# Side-chain substitutions in a minibinder against bacterial acylphosphatase

The target is a bacterial acylphosphatase.

Target sequence: MRTRQIRVMGRVQGVGYRYALRDEARRLGVAGWVRNCSDGSVEALLQGDAAVLEALIAWARRGPRLAQVDELRDEPPQAHDDRPYAGFEIWPSA

Starting binder sequence: GKLKKMKLKHLILEVYPNKDGGFLFTIEFKDKKIAEKSYELLKEKLKEKGLNLKVELFHDEADDKYYIIIYVKDEKLVDVVIDIIKEVDKEN

Co-folded model of the target and the binder:
Amino acid sequence: MRTRQIRVMGRVQGVGYRYALRDEARRLGVAGWVRNCSDGSVEALLQGDAAVLEALIAWARRGPRLAQVDELRDEPPQAHDDRPYAGFEIWPSA
Amino acid sequence: GKLKKMKLKHLILEVYPNKDGGFLFTIEFKDKKIAEKSYELLKEKLKEKGLNLKVELFHDEADDKYYIIIYVKDEKLVDVVIDIIKEVDKEN
Repeated sequence: MRTRQIRVMGRVQGVGYRYALRDEARRLGVAGWVRNCSDGSVEALLQGDAAVLEALIAWARRGPRLAQVDELRDEPPQAHDDRPYAGFEIWPSA
Repeated sequence: GKLKKMKLKHLILEVYPNKDGGFLFTIEFKDKKIAEKSYELLKEKLKEKGLNLKVELFHDEADDKYYIIIYVKDEKLVDVVIDIIKEVDKEN
């Protein structure tokens, strides 16, 4: 099991991105969370096997139809964020 | 990214150029009734100008916000549509 944290920049808020990412994560069996940030970005914590995380991140670089991802950046997660998550949820905006 | 961002009295407008051409307008509202009224007013004003533009209303349940989305293919219409959105905001 791997844990990765990503930040997605571009036209990614107000276009259904969080919901589409949640649905794709659930389809692939990836656990974690996704949320909007006040700077206009979306951030997510992703947990799963390395191969499924790569598949989800490839999808996340495209996003749903109305999204336009300019950049997706890996960020180091906090040490306490390596706990197991059950399922994948949309969190309150930061 | 973003071509323009405007905060008006009842809404936040953002305009983005699409990678495949044209422009996407996203109009954010916090108030459901204002969003629904603005959606209907916007459709009426576009029709009055002879503009056949698709207008979509989207409820973001997680943040309890409402978005109106308009795709504008012709760059010459961008300022026209912005002015219509300003009229709609003033009529709320």

All structures and effects on binding described here are computed predictions, not measurements.

## Aspartate 60 to tyrosine

What happens if we change the binder's aspartate 60 to tyrosine, on strand 4? The variant is predicted to bind far worse. Aspartate forms a salt bridge with target Arg18, and it hydrogen-bonds to and rests against target Tyr19. With tyrosine, the binder cannot be placed reliably, so we can only infer that a bulky, neutral ring suits this site poorly. The starting design remains the template, the best design so far, on which the next trial is built.

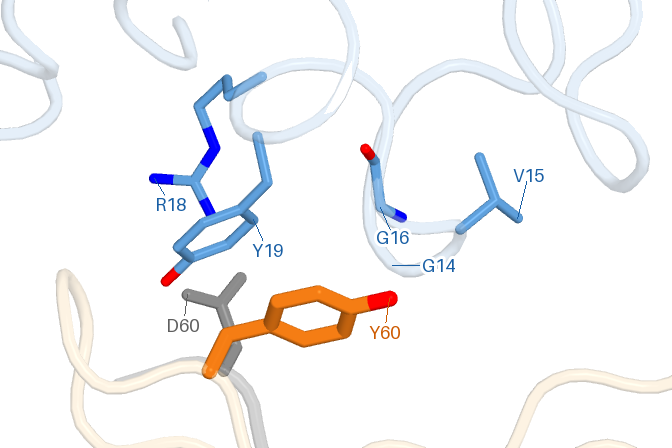
Aspartate 60 (gray) to tyrosine (orange), with the variant laid onto the earlier pose and target Gly14, Val15, Gly16, Arg18 and Tyr19 in blue. Only one of the repeated predictions is pictured each time, with dashes for its possible hydrogen bonds; the text goes by what most predictions agree on, which may be fewer bonds.

## Tyrosine 16 to tryptophan

On strand 2, how does tyrosine 16 to tryptophan fare? It is expected to enhance affinity greatly. Tyrosine lies against target Arg11, while tryptophan covers Gly10 as well. Glycine has no side chain to shield its backbone, which probably lets the broader ring settle close. This variant becomes the template.

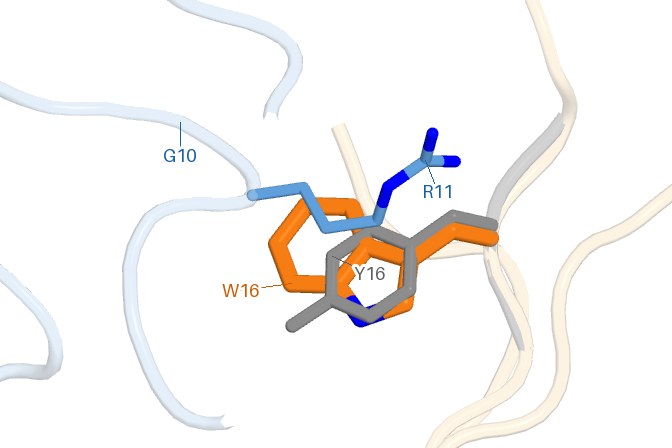
Tyrosine 16 to tryptophan, beside target Gly10 and Arg11.

## Leucine 24 to phenylalanine

What would you expect from leucine 24 to phenylalanine, on strand 3? The substitution is computed to be unfavorable. Leucine touches target Arg11 and Leu66, but phenylalanine keeps only Arg11. Binder Asn18 also loses its hydrogen bond to Arg11, and binder Lys54 comes near the similarly charged target Arg65. The rigid ring may unsettle its surroundings, and leucine stays.

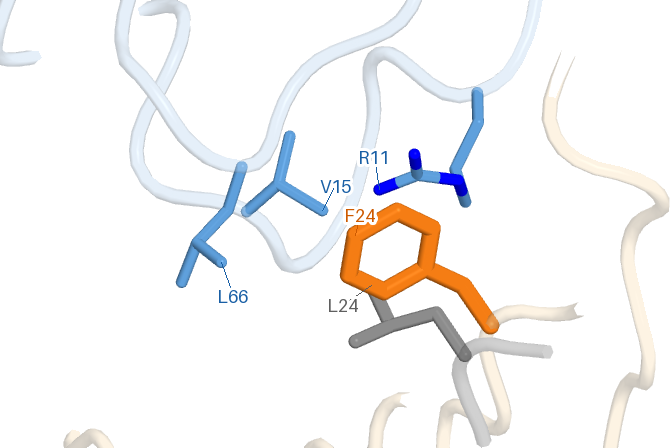
Leucine 24 to phenylalanine, with target Arg11, Val15 and Leu66.

## Aspartate 60 to alanine

Back on strand 4, what does aspartate 60 to alanine do? It is expected to reduce affinity sharply. Alanine still touches target Tyr19, but the hydrogen bond to it and the salt bridge to target Arg18 disappear. A new contact between binder Ala62 and target Ile90 does not compensate. Since small and large replacements both fare badly, the carboxylate itself probably matters, and the template keeps it.

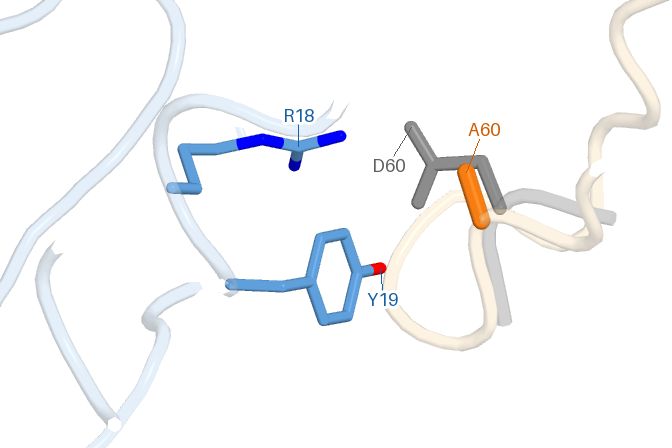
Aspartate 60 to alanine, with target Arg18 and Tyr19.

## Tryptophan 16 to arginine

How does strand 2 respond if we change tryptophan 16 to arginine? This variant is predicted to bind much worse and is set aside. Tryptophan covers target Gly10 and Arg11, whereas arginine yields no trustworthy model of the complex. Plausibly, losing the ring is costly, and a positive charge beside Arg11 adds repulsion.

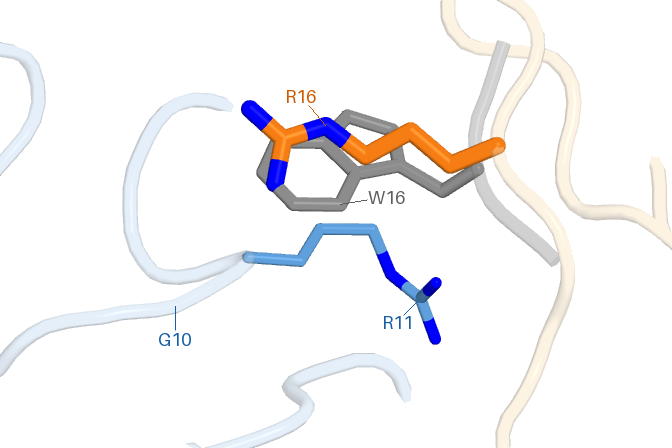
Tryptophan 16 to arginine, near target Gly10 and Arg11.

## Lysine 19 to histidine

In the loop after strand 2, what comes of lysine 19 to histidine? Predicted affinity is essentially unchanged. Either residue leans on target Gln68 and hydrogen-bonds to it through the backbone, a bond that needs no particular side chain. Histidine adds a hydrogen bond to target Asp70 without evident benefit, so lysine stays.

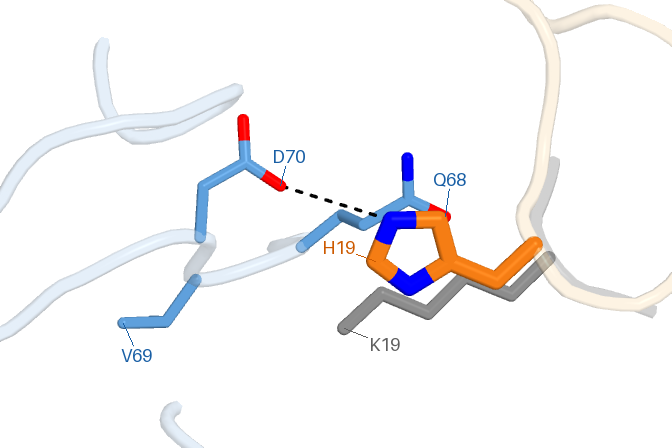
Lysine 19 to histidine, with target Gln68, Val69 and Asp70.

## Tryptophan 16 to aspartate

And if strand 2 takes a negative charge, through tryptophan 16 to aspartate? That is computed to be strongly unfavorable. The ring that covers target Gly10 and Arg11 is gone, and the binder's placement becomes uncertain. Aspartate could in principle pair with Arg11, but with either charge faring poorly, this position seems to need aromatic surface. Tryptophan is retained.

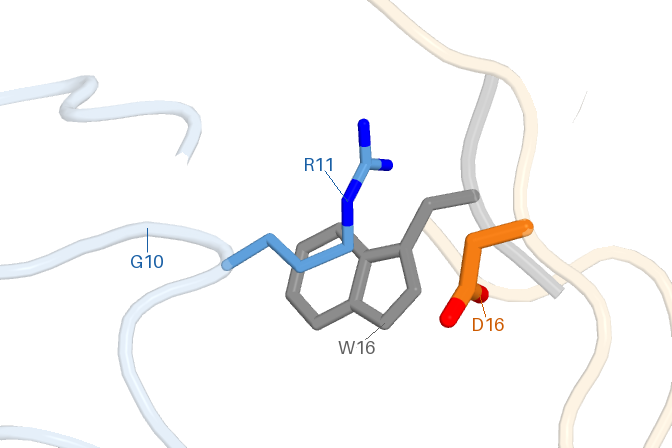
Tryptophan 16 to aspartate, near target Gly10 and Arg11.

## Isoleucine 69 to asparagine

Moving to strand 5, which way does isoleucine 69 to asparagine go? The variant is predicted to bind better. Isoleucine only grazes target Gly14 and Leu66 in the template. Asparagine hydrogen-bonds to the Gly14 backbone and sits against Leu66. A polar group that meets a backbone partner may be worth more than a loosely fitting hydrophobic one. This becomes the template.

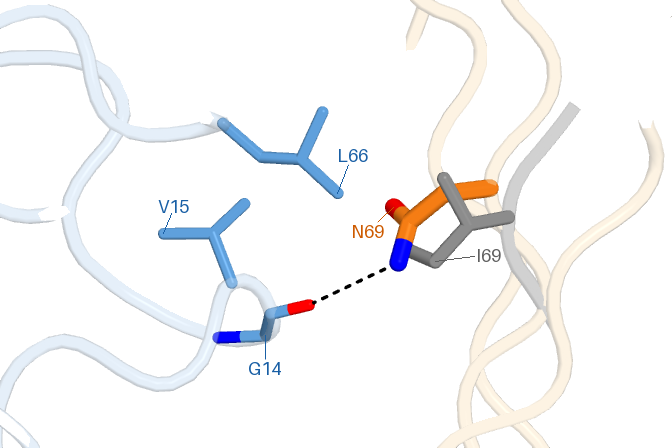
Isoleucine 69 to asparagine, with target Gly14, Val15 and Leu66.

## Alanine 62 to tryptophan

What about alanine 62 to tryptophan, in the loop between strands 4 and 5? It is expected to reduce affinity greatly. The backbone hydrogen bond to target Tyr19 survives, and the ring reaches target Ile90. Elsewhere, binder Phe25 and Thr26 gain hydrogen bonds to target Arg11, and binder Phe58 meets target Gly14.

However, binder Asn18 loses its bond to Arg11, and binder Leu24 leaves target Leu66. Such scattered changes suggest that the large ring shifts the binder into a poorer fit, despite the new contacts. Alanine stays.

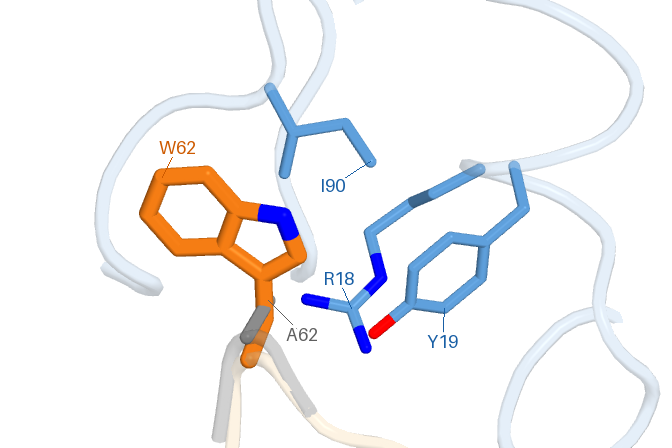
Alanine 62 to tryptophan, with target Arg18, Tyr19 and Ile90.

## Glycine 1 to methionine

At the binder's amino terminus, what follows from glycine 1 to methionine? The substitution is computed to be neutral. Glycine just brushes target Asp70, and methionine finds no lasting partner on the target. Binder Lys19 gains a salt bridge to Asp70, to little apparent effect. The template is unchanged.

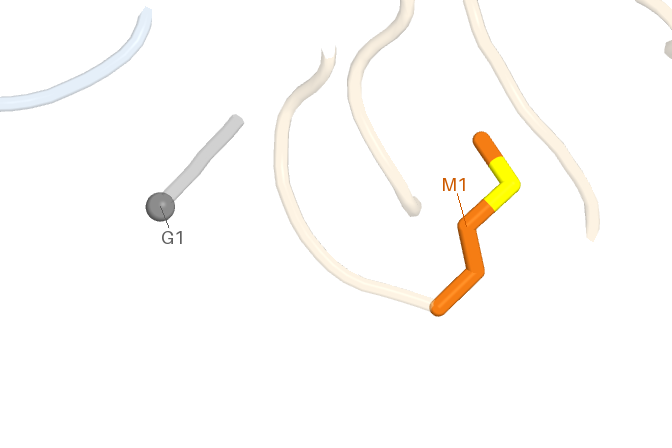
Glycine 1 to methionine, with the old binder laid onto the new pose and no target residue close enough to draw.

## Threonine 26 to isoleucine and tyrosine 71 to glutamate

What if one trial combines threonine 26 to isoleucine, on strand 3, with tyrosine 71 to glutamate, on strand 5? Together they are expected to enhance affinity. Threonine hardly reaches target Arg11 and Val15, while isoleucine nestles against them and Gly14. Tyrosine has no consistent target contact, while glutamate forms a salt bridge with target Arg65 and lies along Leu66. Binder Lys19 also pairs with target Asp70.

Closer packing and matched charges could each help, and this trial cannot separate them. Both substitutions enter the template.

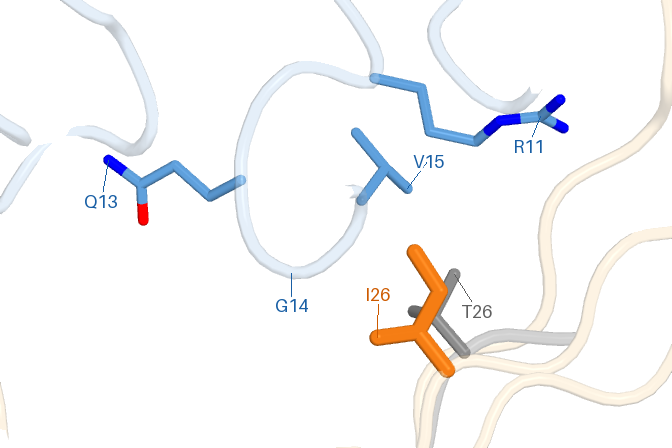
Threonine 26 to isoleucine, with target Arg11, Gln13, Gly14 and Val15.

## Glutamate 71 to glutamine

How does glutamate 71 to glutamine compare, keeping the shape but removing the charge? The variant is predicted to bind about equally well. Glutamine stays against target Leu66, although the salt bridge to target Arg65 is lost, as is that between binder Lys19 and target Asp70. These bridges therefore seem dispensable, which hints that the previous gain owes more to packing. The template keeps glutamate.

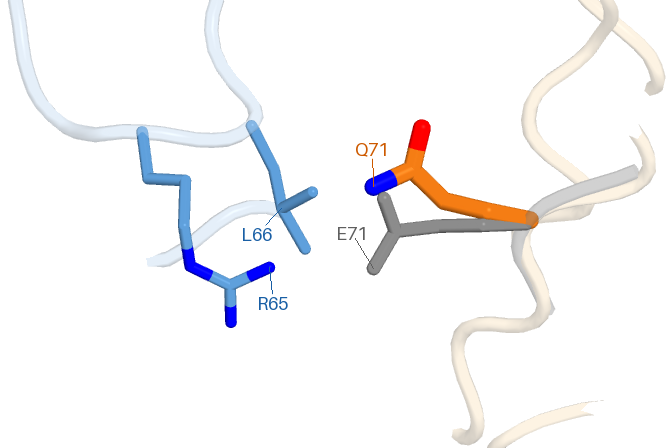
Glutamate 71 to glutamine, with target Arg65 and Leu66.

## Lysine 54 to alanine and phenylalanine 58 to methionine

What do you make of lysine 54 to alanine, in a loop, together with phenylalanine 58 to methionine, on strand 4? Expected affinity stays about level. Alanine removes a positive charge near target Arg65, and methionine trades the ring's contact with target Tyr19 for contact with Val15. The effects may cancel, or each may be small. Neither substitution is carried forward.

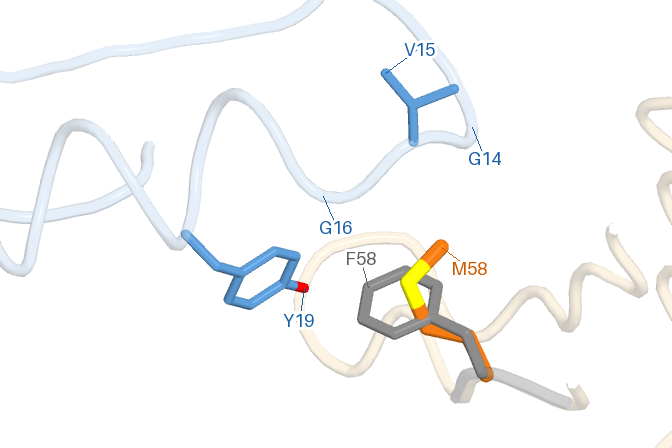
Phenylalanine 58 to methionine, with target Gly14, Val15, Gly16 and Tyr19.

## Asparagine 18 to isoleucine

Returning to strand 2, where does asparagine 18 to isoleucine lead? It is computed to be unfavorable. Asparagine hydrogen-bonds to target Arg11, whereas isoleucine's nonpolar side chain merely skims Arg11 and Gln68. Binder Pro17 also loses its backbone hydrogen bond to Gln68, and binder Lys19 its bond to the backbone of target Val69. Asparagine may help hold this whole stretch in place, and it stays.

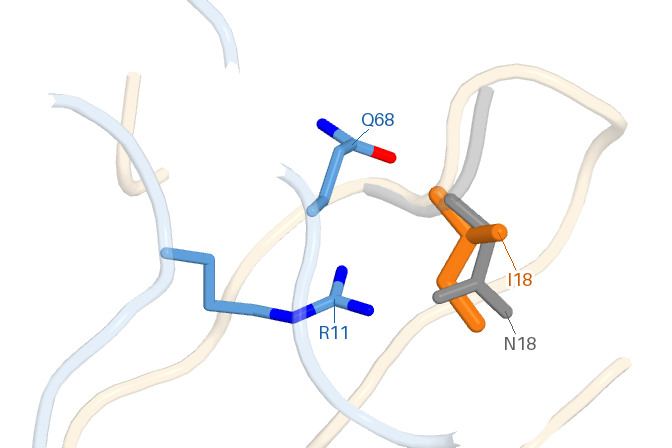
Asparagine 18 to isoleucine, with target Arg11 and Gln68.

## Aspartate 63 to leucine and glutamate 71 to leucine

What results from pairing aspartate 63 to leucine, in the loop after strand 4, with glutamate 71 to leucine, on strand 5? The variant is predicted to bind far worse and is dropped. Binder Leu63 touches target Arg18 but gives up aspartate's salt bridge to it and hydrogen bond to target Ser93. Binder Leu71 keeps target Leu66 but loses the bridge to Arg65. Because glutamine is tolerated at 71, position 63 is the likelier cause, though neither leucine is tested alone.

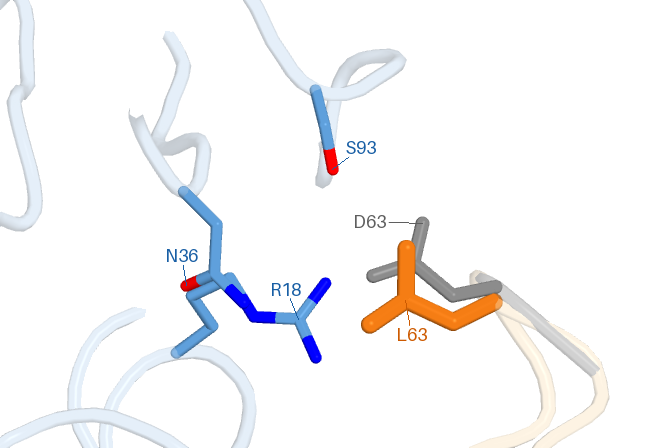
Aspartate 63 to leucine, with target Arg18, Asn36 and Ser93.

## Lysine 19 to glutamate and tyrosine 67 to phenylalanine

How does the binder take lysine 19 to glutamate, in its loop, alongside tyrosine 67 to phenylalanine, on strand 5? The pair is computed to be roughly neutral. Glutamate preserves the packing and backbone hydrogen bond with target Gln68, but loses the bond to target Val69 and puts a negative charge beside Asp70 in place of a salt bridge. Phenylalanine covers target Gly14 as tyrosine does. The preserved contacts may be the ones that count, and the template stands.

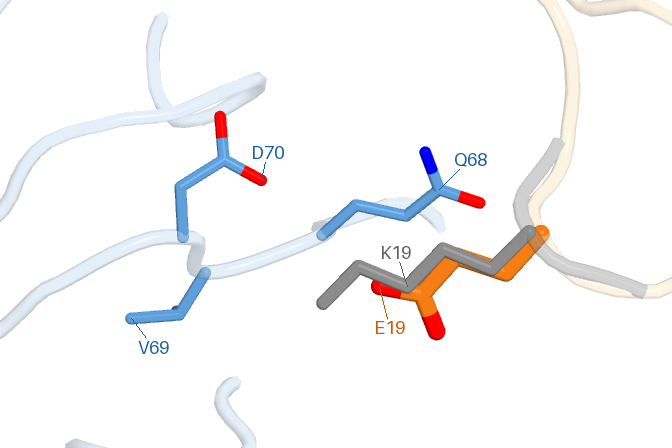
Lysine 19 to glutamate, with target Gln68, Val69 and Asp70.

## Asparagine 18 to histidine and glutamate 71 to tyrosine

What happens with asparagine 18 to histidine, on strand 2, plus glutamate 71 to tyrosine, on strand 5? The combination is expected to reduce affinity. Histidine maintains the hydrogen bond to target Arg11, but tyrosine holds neither of glutamate's partners, target Arg65 and Leu66. Binder Lys19 also loses its links to target Val69 and Asp70. Lost packing at 71 is a plausible cause, but histidine may contribute. Neither substitution is kept.

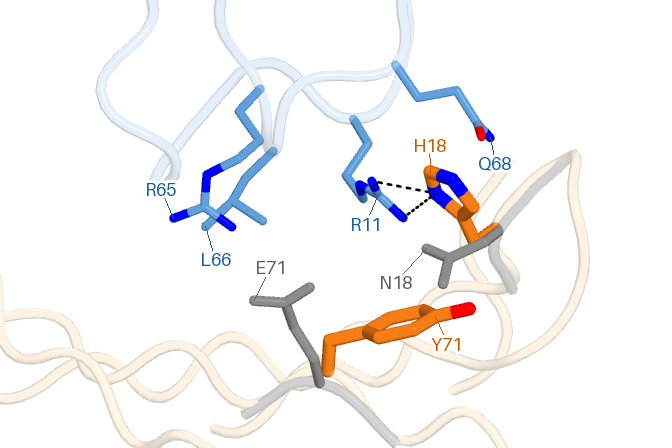
Asparagine 18 to histidine and glutamate 71 to tyrosine, with target Arg11, Arg65, Leu66 and Gln68.

## The resulting design

The best design carries tyrosine 16 to tryptophan, threonine 26 to isoleucine, isoleucine 69 to asparagine and tyrosine 71 to glutamate. It is predicted to bind far better than the start.

Final binder sequence: GKLKKMKLKHLILEVWPNKDGGFLFIIEFKDKKIAEKSYELLKEKLKEKGLNLKVELFHDEADDKYYINIEVKDEKLVDVVIDIIKEVDKEN

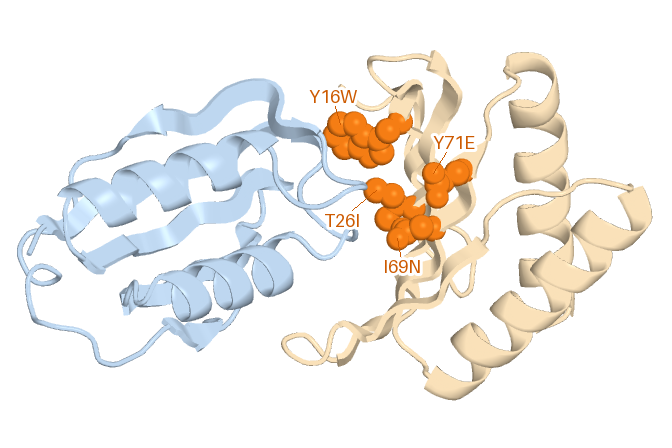
The whole final complex, with the target pale blue, the binder pale orange and side chains that differ from the start as orange spheres.

## What does this target want from a binder?

The predictions most strongly favor a broad aromatic ring at binder position 16, over target Gly10 and Arg11, and aspartate at 60, facing target Arg18 and Tyr19. Aspartate at 63 probably supports the same site.

They also favor asparagines at binder positions 18 and 69, bonding to target Arg11 and the Gly14 backbone respectively, and leucine at 24, spanning target Arg11 and Leu66. Isoleucine at 26 is favored in combination with glutamate or glutamine at 71. Binder positions 1 and 19 appear tolerant, as do 54, 58 and 67, though these three are tested only in paired substitutions.

The predictions argue against charge at 16, removing the carboxylate at 60 and probably 63, isoleucine at 18, and bulky rings at 24 or 62. They reward an added contact only in some places, so judge each one alongside what the rest of the interface gives up.